The starting design is a 68-residue minibinder that lays one strand along a strand of its target, a universal stress protein, and rests a helix against a neighboring target helix.

Target sequence: MYKKIIVPVDLSATDKGEKILEKAKALLDPDGEIVLINVVEELPGYMAIDLPVDLIENAIKDAKAKLSDLKTKAGFKGSQEIRSGAPAREIIAAAEEHKADLIIIASHTPDFSNYFIGATADRVVRHAKCSVLVDR

Starting design: MPVVIFAPNGWYYVTKEGITKGPKSNAYLAERIVEELKREGIDNVVIKVFDDKRAERLAKMFYEEANQ

Predicted starting complex, target first:
């Protein structure tokens, strides 16, 4: 059983987030906590030249609303966190900051013909200092 | 719902009542606020960004949202 589980979610696929949260709850110690996290990806400065000034802020506002809704529907003990930056880097940083003992991360968008590990999951598996469960 | 924002050189605590802010040197106060909210069972969101002006804009945005 785990005491602190990091659960990064893709807010474009909240039904998958709900399923991952159910697995996290099954692995959680009775007094354990889940950190539900979303990373709002930032573009490099050279790619952002002509984008609206508040693009990232509005994405974070949208993420807050969706993350709060997901936490309410899933019903878990823990916290909600939004970070901006590179997804794998921020997931690993969150795990270190929270002293997590598990990260549960989706392998890829589901596709019955393909079983891929995505770039974010691959980097998390390679570089995390705690256990990583890749959910297929 | 309260929001706690961490930025490179400061932090913000946003509720319907207002915006509290502080420098990086006392960011442990913001961490304490988060722990107190959890202990009291008050839902909240932690936000971590790497741009101080973005954090300021977010704090104002969420304060305005809470007071609509």
């Amino acid at each position: 059983m785990y005491k602190k589980i990091i659960v990064p979610v893709d807010l474009s696929a909240t039904d998958k987030g709900e399923k991952i949260l159910e697995k996290a709850k099954a692995l959680l110690d009775p007094d354990g906590e889940i950190v539900l996290i979303n990373v709002v990806e930032e573009l490099p400065g050279y790619m952002a030249i002509d984008l609206p000034v508040d693009l990232i802020e509005n994405a974070i506002k949208d993420a807050k609303a969706k993350l709060s809704d997901l936490k309410t529907k899933a019903g878990f003990k823990g916290s909600q966190e939004i970070r901006s930056g590179a997804p794998a880097r921020e997931i690993i940083a969150a795990a270190e900051e929270h002293k997590a003992d598990l990260i549960i991360i989706a392998s890829h968008t589901p596709d019955f013909s393909n079983y891929f590990i995505g770039a974010t999951a691959d980097r998390v598996v390679r570089h995390a200092k705690c256990s990583v469960l890749v959910d297929r | 719902m309260p929001v706690v924002i961490f930025a490179p050189n400061g932090w913000y605590y946003v509720t319907k009542e207002g915006i509290t802010k502080g420098p990086k040197s006392n960011a442990y106060l913001a961490e304490r606020i988060v722990e107190e909210l959890k202990r009291e069972g008050i839902d909240n969101v932690v936000i971590k960004v790497f741009d101080d002006k973005r954090a300021e804009r977010l704090a104002k945005m969420f304060y305005e949202e809470a007071n609509q």

All structures and binding changes described here are computed predictions, not measurements.

In the binder's fourth strand, Val46 and Lys48 make backbone hydrogen bonds with target Gln80, Ile82 and Ser84, while Val45 and Ile47 supply nonpolar packing. The binder's second helix presents Arg54, Arg57, Leu58, Met61, Phe62 and Glu65 to the target helix that carries Glu57, Ile60, Lys61 and Lys64. Around these two elements, binder Lys38 and Asp43 form salt bridges with target Glu33 and Lys71, respectively, and binder Phe50 lies against target Glu90.

The first mutant combines Val46→Thr and Met61→Val, and the prediction reads as a large loss in affinity. In the starting design, binder Val46 pairs with the target strand and rests on Glu81, while Met61 lies across target Glu57 and Lys61. The mutant cannot be placed on the target with confidence. Threonine keeps valine's shape but adds polarity, and valine is shorter than methionine and less suited to a helix, so either replacement could be responsible. The starting design remains the running best.

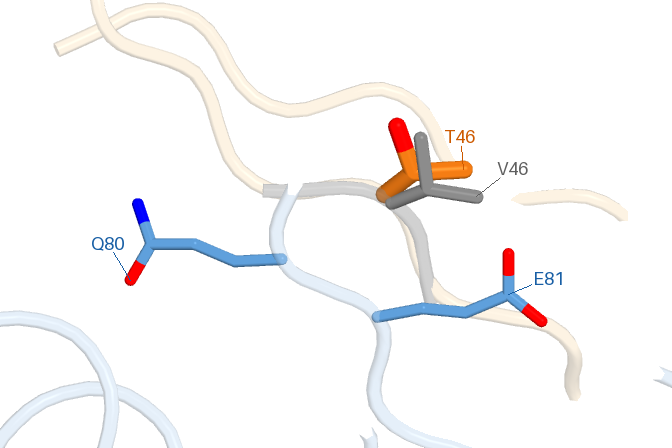
Val46→Thr is overlaid on the earlier pose, with the old side chain in gray, the new one in orange, and target Gln80 and Glu81 in blue. The close-ups each come from a single predicted structure, whose polar contacts are dashed; some don't hold up in repeat predictions, and the text doesn't count them.

For Asn44→His, predicted binding stays about where it was. This binder loop residue makes a backbone hydrogen bond to target Gln80 both before and after the replacement. A bond made through the main chain need not depend on the side chain, which probably explains the tolerance. The mutant is not carried forward.

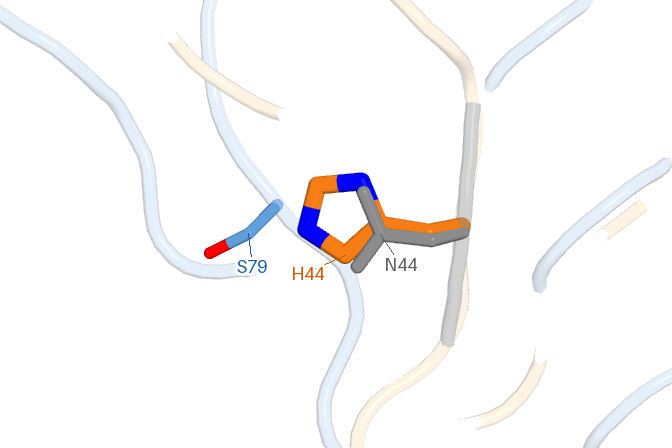
Asn44→His is shown beside target Ser79.

With Phe50→Met, the binder is predicted to hold the target less tightly. The ring lies against target Glu90, whereas methionine only grazes target Glu42, Ser84 and Arg89. Elsewhere, binder Val45 gains contact with target Lys64 as Val3 loses it, and the salt bridges from binder Asp43 and Glu65 disappear. A flexible, uncharged side chain seems to find no firm partner here, and the replacement is dropped.

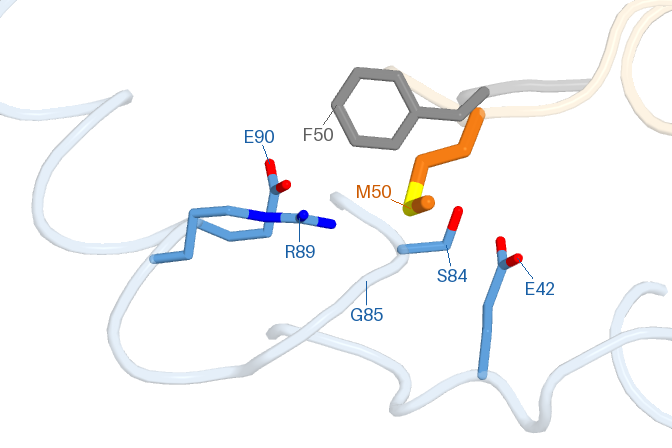
Phe50→Met is shown among target Glu42, Ser84, Gly85, Arg89 and Glu90.

Together, Ile47→Phe and Arg57→Tyr are expected to make a much looser binder than the running best. Binder Ile47 normally meets target Ile60, and binder Arg57 forms a salt bridge with target Glu57. No reliable pose emerges for the mutant. A ring at 47 may crowd the interface, and tyrosine cannot preserve the charge pair, but the two effects cannot be separated. Neither replacement is kept.

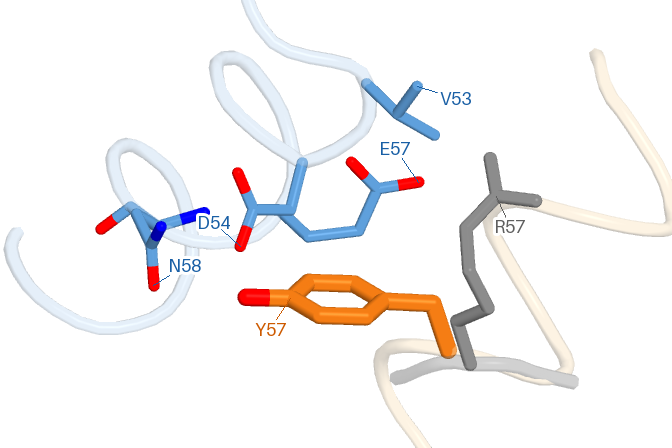
Arg57→Tyr is laid onto the earlier pose near target Val53, Asp54, Glu57 and Asn58.

Against this target, Lys48→Arg, Arg54→Asp and Leu58→Val make for a far worse predicted binder. Originally, binder Lys48 pairs with target Glu97, Arg54 bridges to target Glu42 and Glu57, and Leu58 sits against target Glu57 and Ile60. The mutant's position is uncertain. The charge reversal at 54 is a natural suspect, since it would put an acid beside two glutamates, although the other replacements may also contribute. All three are discarded.

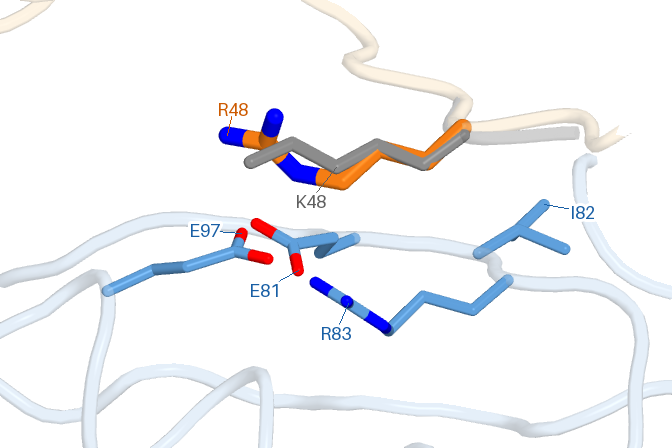
Lys48→Arg is overlaid on the earlier pose beside target Glu81, Ile82, Arg83 and Glu97.

The computed verdict on Lys38→Tyr with Ile47→Ala is a large loss in affinity. Tyrosine lacks the charge that pairs binder Lys38 with target Glu33, and alanine is probably too short to reach target Ile60. Because the mutant has no dependable placement, both explanations are inferred from the old contacts. The running best stands.

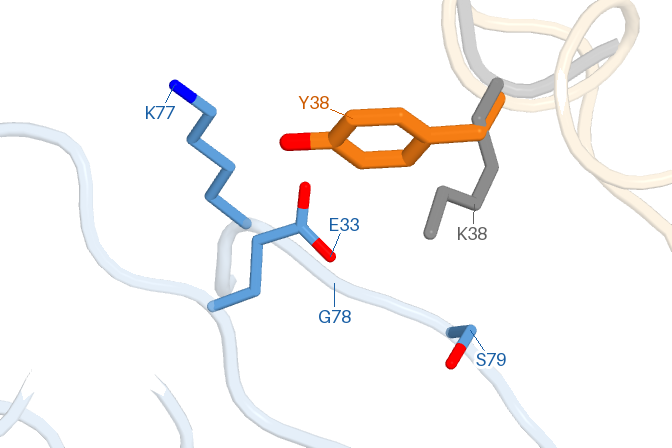
Lys38→Tyr is laid onto the earlier pose near target Glu33, Lys77, Gly78 and Ser79.

For Ile47→Thr alone, predicted binding goes down sharply. The original isoleucine rests against target Ile60, while the mutant yields no trustworthy complex. Threonine is also β-branched and suits a strand, but it is smaller and polar. This result, consistent with the mutants containing phenylalanine and alanine, suggests that the site needs both isoleucine's hydrophobicity and its shape. Ile47 is retained.

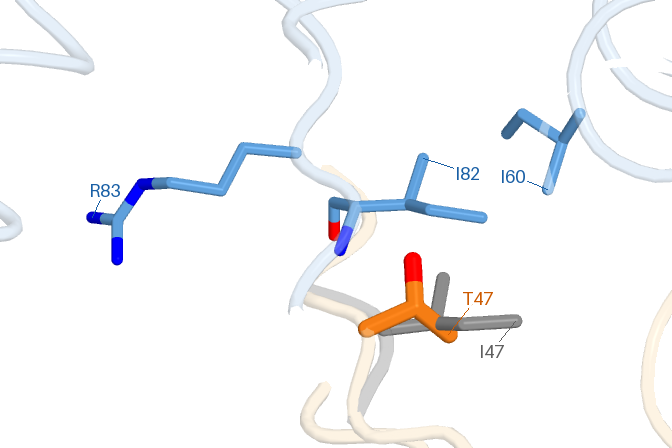
Ile47→Thr is superimposed on the earlier pose with target Ile60, Ile82 and Arg83.

With Met1→Gln, Arg57→Ile and Glu65→Gln, the modelled binder appears to bind far less tightly. In the running best, binder Met1 touches target Lys64, Glu65 forms a salt bridge with that same lysine, and Arg57 forms one with target Glu57. The mutant has no well-defined docking position. Neutralizing two charges on the binder's helix is a plausible cause, though no single replacement can be blamed, and none is adopted.

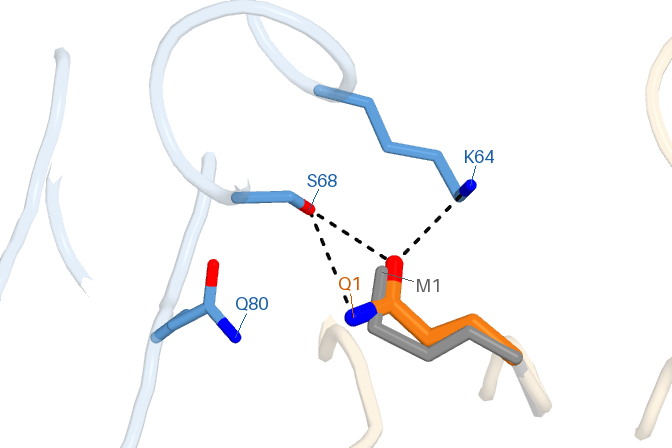
Met1→Gln is shown with target Lys64, Ser68 and Gln80.

Phe62→Ile is predicted to make the binder much looser than the running best. Phenylalanine spans target Lys61 and Lys64, whereas isoleucine reaches only Lys64. Binder Glu65 also trades its salt bridge to Lys64 for packing against Lys61, and binder Met1 and Met61 pick up contacts with target Ser68 and Asn58, respectively. Lysines have long hydrocarbon stems, and a broad nonpolar ring probably covers the pair better than a compact, branched side chain does. Phe62 stays.

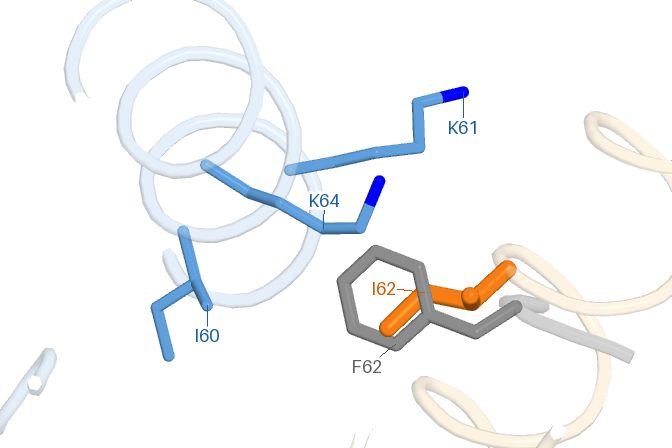
Phe62→Ile is shown against target Ile60, Lys61 and Lys64.

Val45→Ala and Phe62→Tyr make for a far worse binder in the prediction. Binder Val45 ordinarily nestles against target Gln80 and Ile82, and Phe62 covers target Lys61 and Lys64. No convincing arrangement is found for the mutant. Alanine may leave a gap, and tyrosine's hydroxyl may be hard to accommodate, but this pairing does not show whether either would be tolerated alone. Both are set aside.

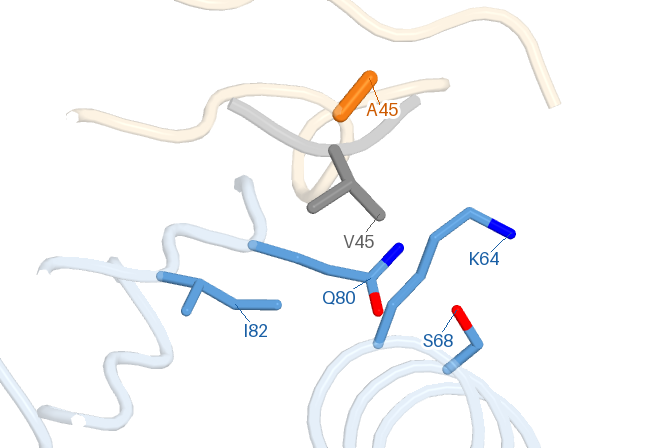
Val45→Ala is overlaid on the earlier pose among target Lys64, Ser68, Gln80 and Ile82.

The prediction for Tyr28→Phe, Glu40→Lys and Phe50→Tyr points to a loss in affinity. Binder positions 28 and 40, in the first helix, have no steady target contact before or after. Tyr50 stays against target Glu90 and adds hydrogen bonds to it and to target Arg83, while binder Met1 gains contact with target Ser68. These added contacts do not explain the decline, and the running best is unchanged.

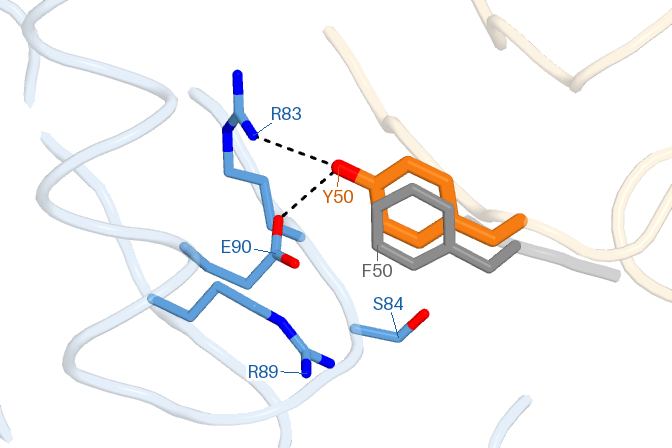
Phe50→Tyr is shown with target Arg83, Ser84, Arg89 and Glu90.

For Leu29→Lys together with Arg32→Lys, predicted binding goes up. Both positions lie in the binder's first helix, and neither touches the target consistently in either design. The contacts therefore offer no explanation, although an indirect effect on the binder's own fold or surface charge is possible. This mutant becomes the running best, and both lysines are carried forward.

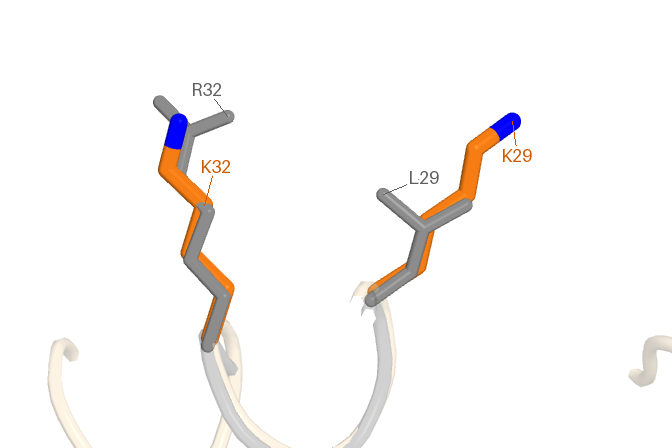
Leu29→Lys and Arg32→Lys are shown with no target residue near enough to draw.

With Glu40→Lys, Asn44→His and Ala66→Met added, the binder is predicted to bind more tightly. Binder His44 keeps the backbone hydrogen bond to target Gln80, while positions 40 and 66, in the first and second helices, remain without steady target contact. Earlier, His44 alone made little difference and Lys40 belonged to a poorer mutant, but that does not establish Met66 as the cause, because the surrounding sequence now differs. The contacts leave the gain unexplained, and all three replacements enter the running best.

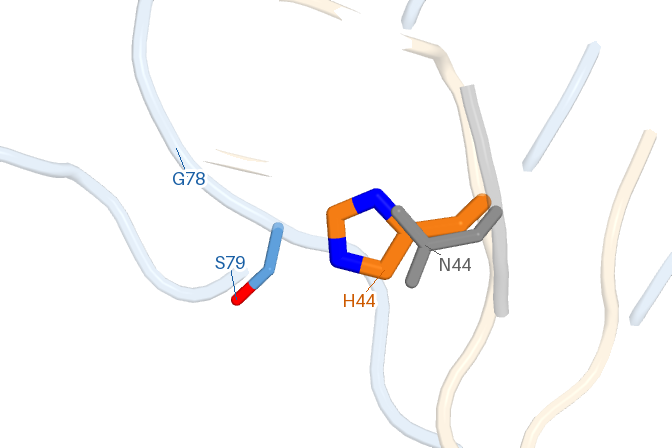
Asn44→His is shown near target Gly78 and Ser79.

Asp43→Arg is expected to give a much looser binder than this running best. The aspartate, in a binder loop, forms a salt bridge with target Lys71. In the mutant, the binder adopts a different pose and Arg43 pairs with target Asp135. Reversing the charge probably turns attraction to Lys71 into repulsion, so the new salt bridge may simply reflect displacement. Asp43 is kept.

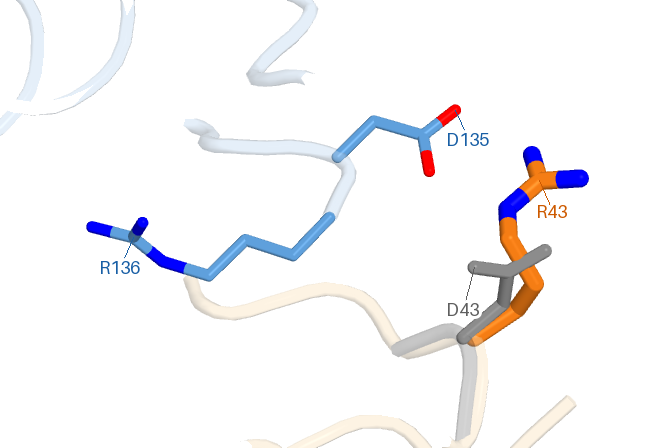
Asp43→Arg is shown near target Asp135 and Arg136, with the old binder laid onto the new pose.

Against the target, Lys48→Glu, Arg54→Tyr and Glu65→Lys make for a far worse computed binder. In the running best, binder Lys48 pairs with target Glu97 despite lying near the positive Arg83, and binder Arg54 engages target Glu42 and Glu57. Binder Glu65 now only brushes target Lys61 and Lys64. The mutant cannot be positioned reliably. Glutamate at 48 might suit Arg83 but would face Glu97, tyrosine cannot form salt bridges, and lysine at 65 would approach like charges. Any of these could matter, and none is retained.

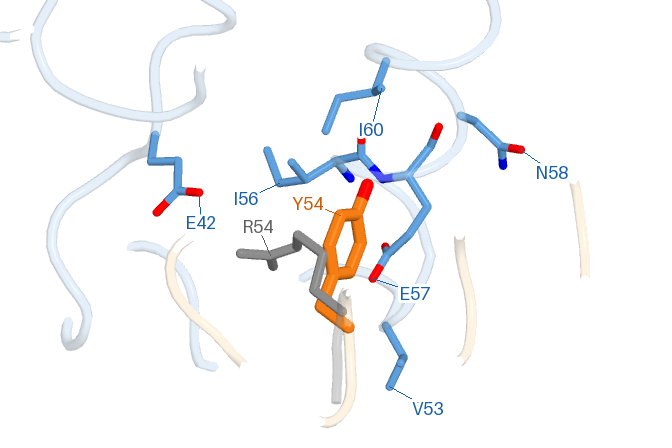
Arg54→Tyr is laid onto the earlier pose among target Glu42, Val53, Ile56, Glu57, Asn58 and Ile60.

The prediction for Phe50→Lys reads as a gain in affinity. Where the ring merely rests against target Glu90, lysine forms a salt bridge with it. Binder Lys48 also gains packing and a salt bridge with target Glu81. Methionine is similarly flexible and tyrosine can donate a hydrogen bond, but neither is charged, so the positive charge is the likely advantage. The replacement is kept.

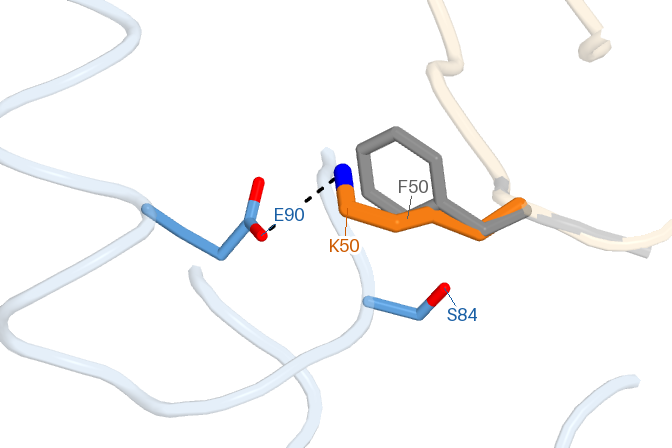
Phe50→Lys is shown beside target Ser84 and Glu90.

The best design overall thus carries Leu29→Lys, Arg32→Lys, Glu40→Lys, Asn44→His, Phe50→Lys and Ala66→Met. It is predicted to bind far better than the starting design, and its interface is modelled with confidence.

Final design: MPVVIFAPNGWYYVTKEGITKGPKSNAYKAEKIVEELKRKGIDHVVIKVKDDKRAERLAKMFYEEMNQ

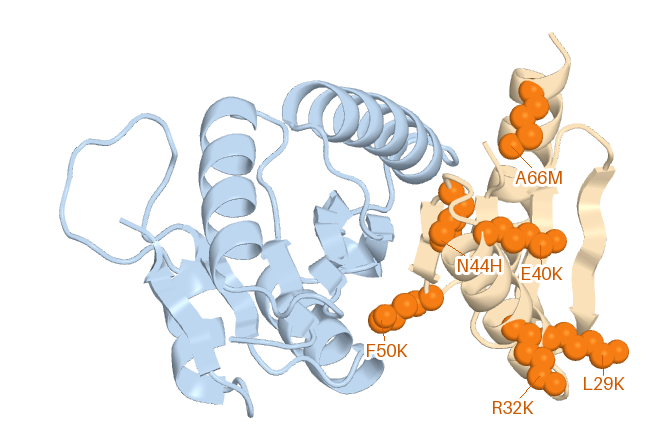
The whole final complex is shown with the target in pale blue, the binder in pale orange, and the side chains that differ from the start as orange spheres.

For this target, the predictions favor a binder strand that pairs, through positions 46 and 48, with the backbone of target Gln80, Ile82 and Ser84. They also favor close nonpolar packing from binder Val45, Ile47, Leu58, Met61 and Phe62. The evidence is clearest for isoleucine at 47, against target Ile60, and phenylalanine at 62, across target Lys61 and Lys64; the others were changed only in combination.

Around this core, the predictions favor complementary charges. Single replacements support an acid at binder position 43 for target Lys71 and a lysine at 50 for target Glu90. Less direct evidence supports positive side chains at 38 for target Glu33, at 48 for Glu81 and Glu97, at 54 for Glu42 and Glu57, and at 57 for Glu57. The replacements at binder positions 29, 32, 40, 44 and 66 are favored only as groups, for no evident reason. The changes to avoid are those that shrink the core side chains, make them polar, or remove or reverse a charge that already has a steady partner on the target.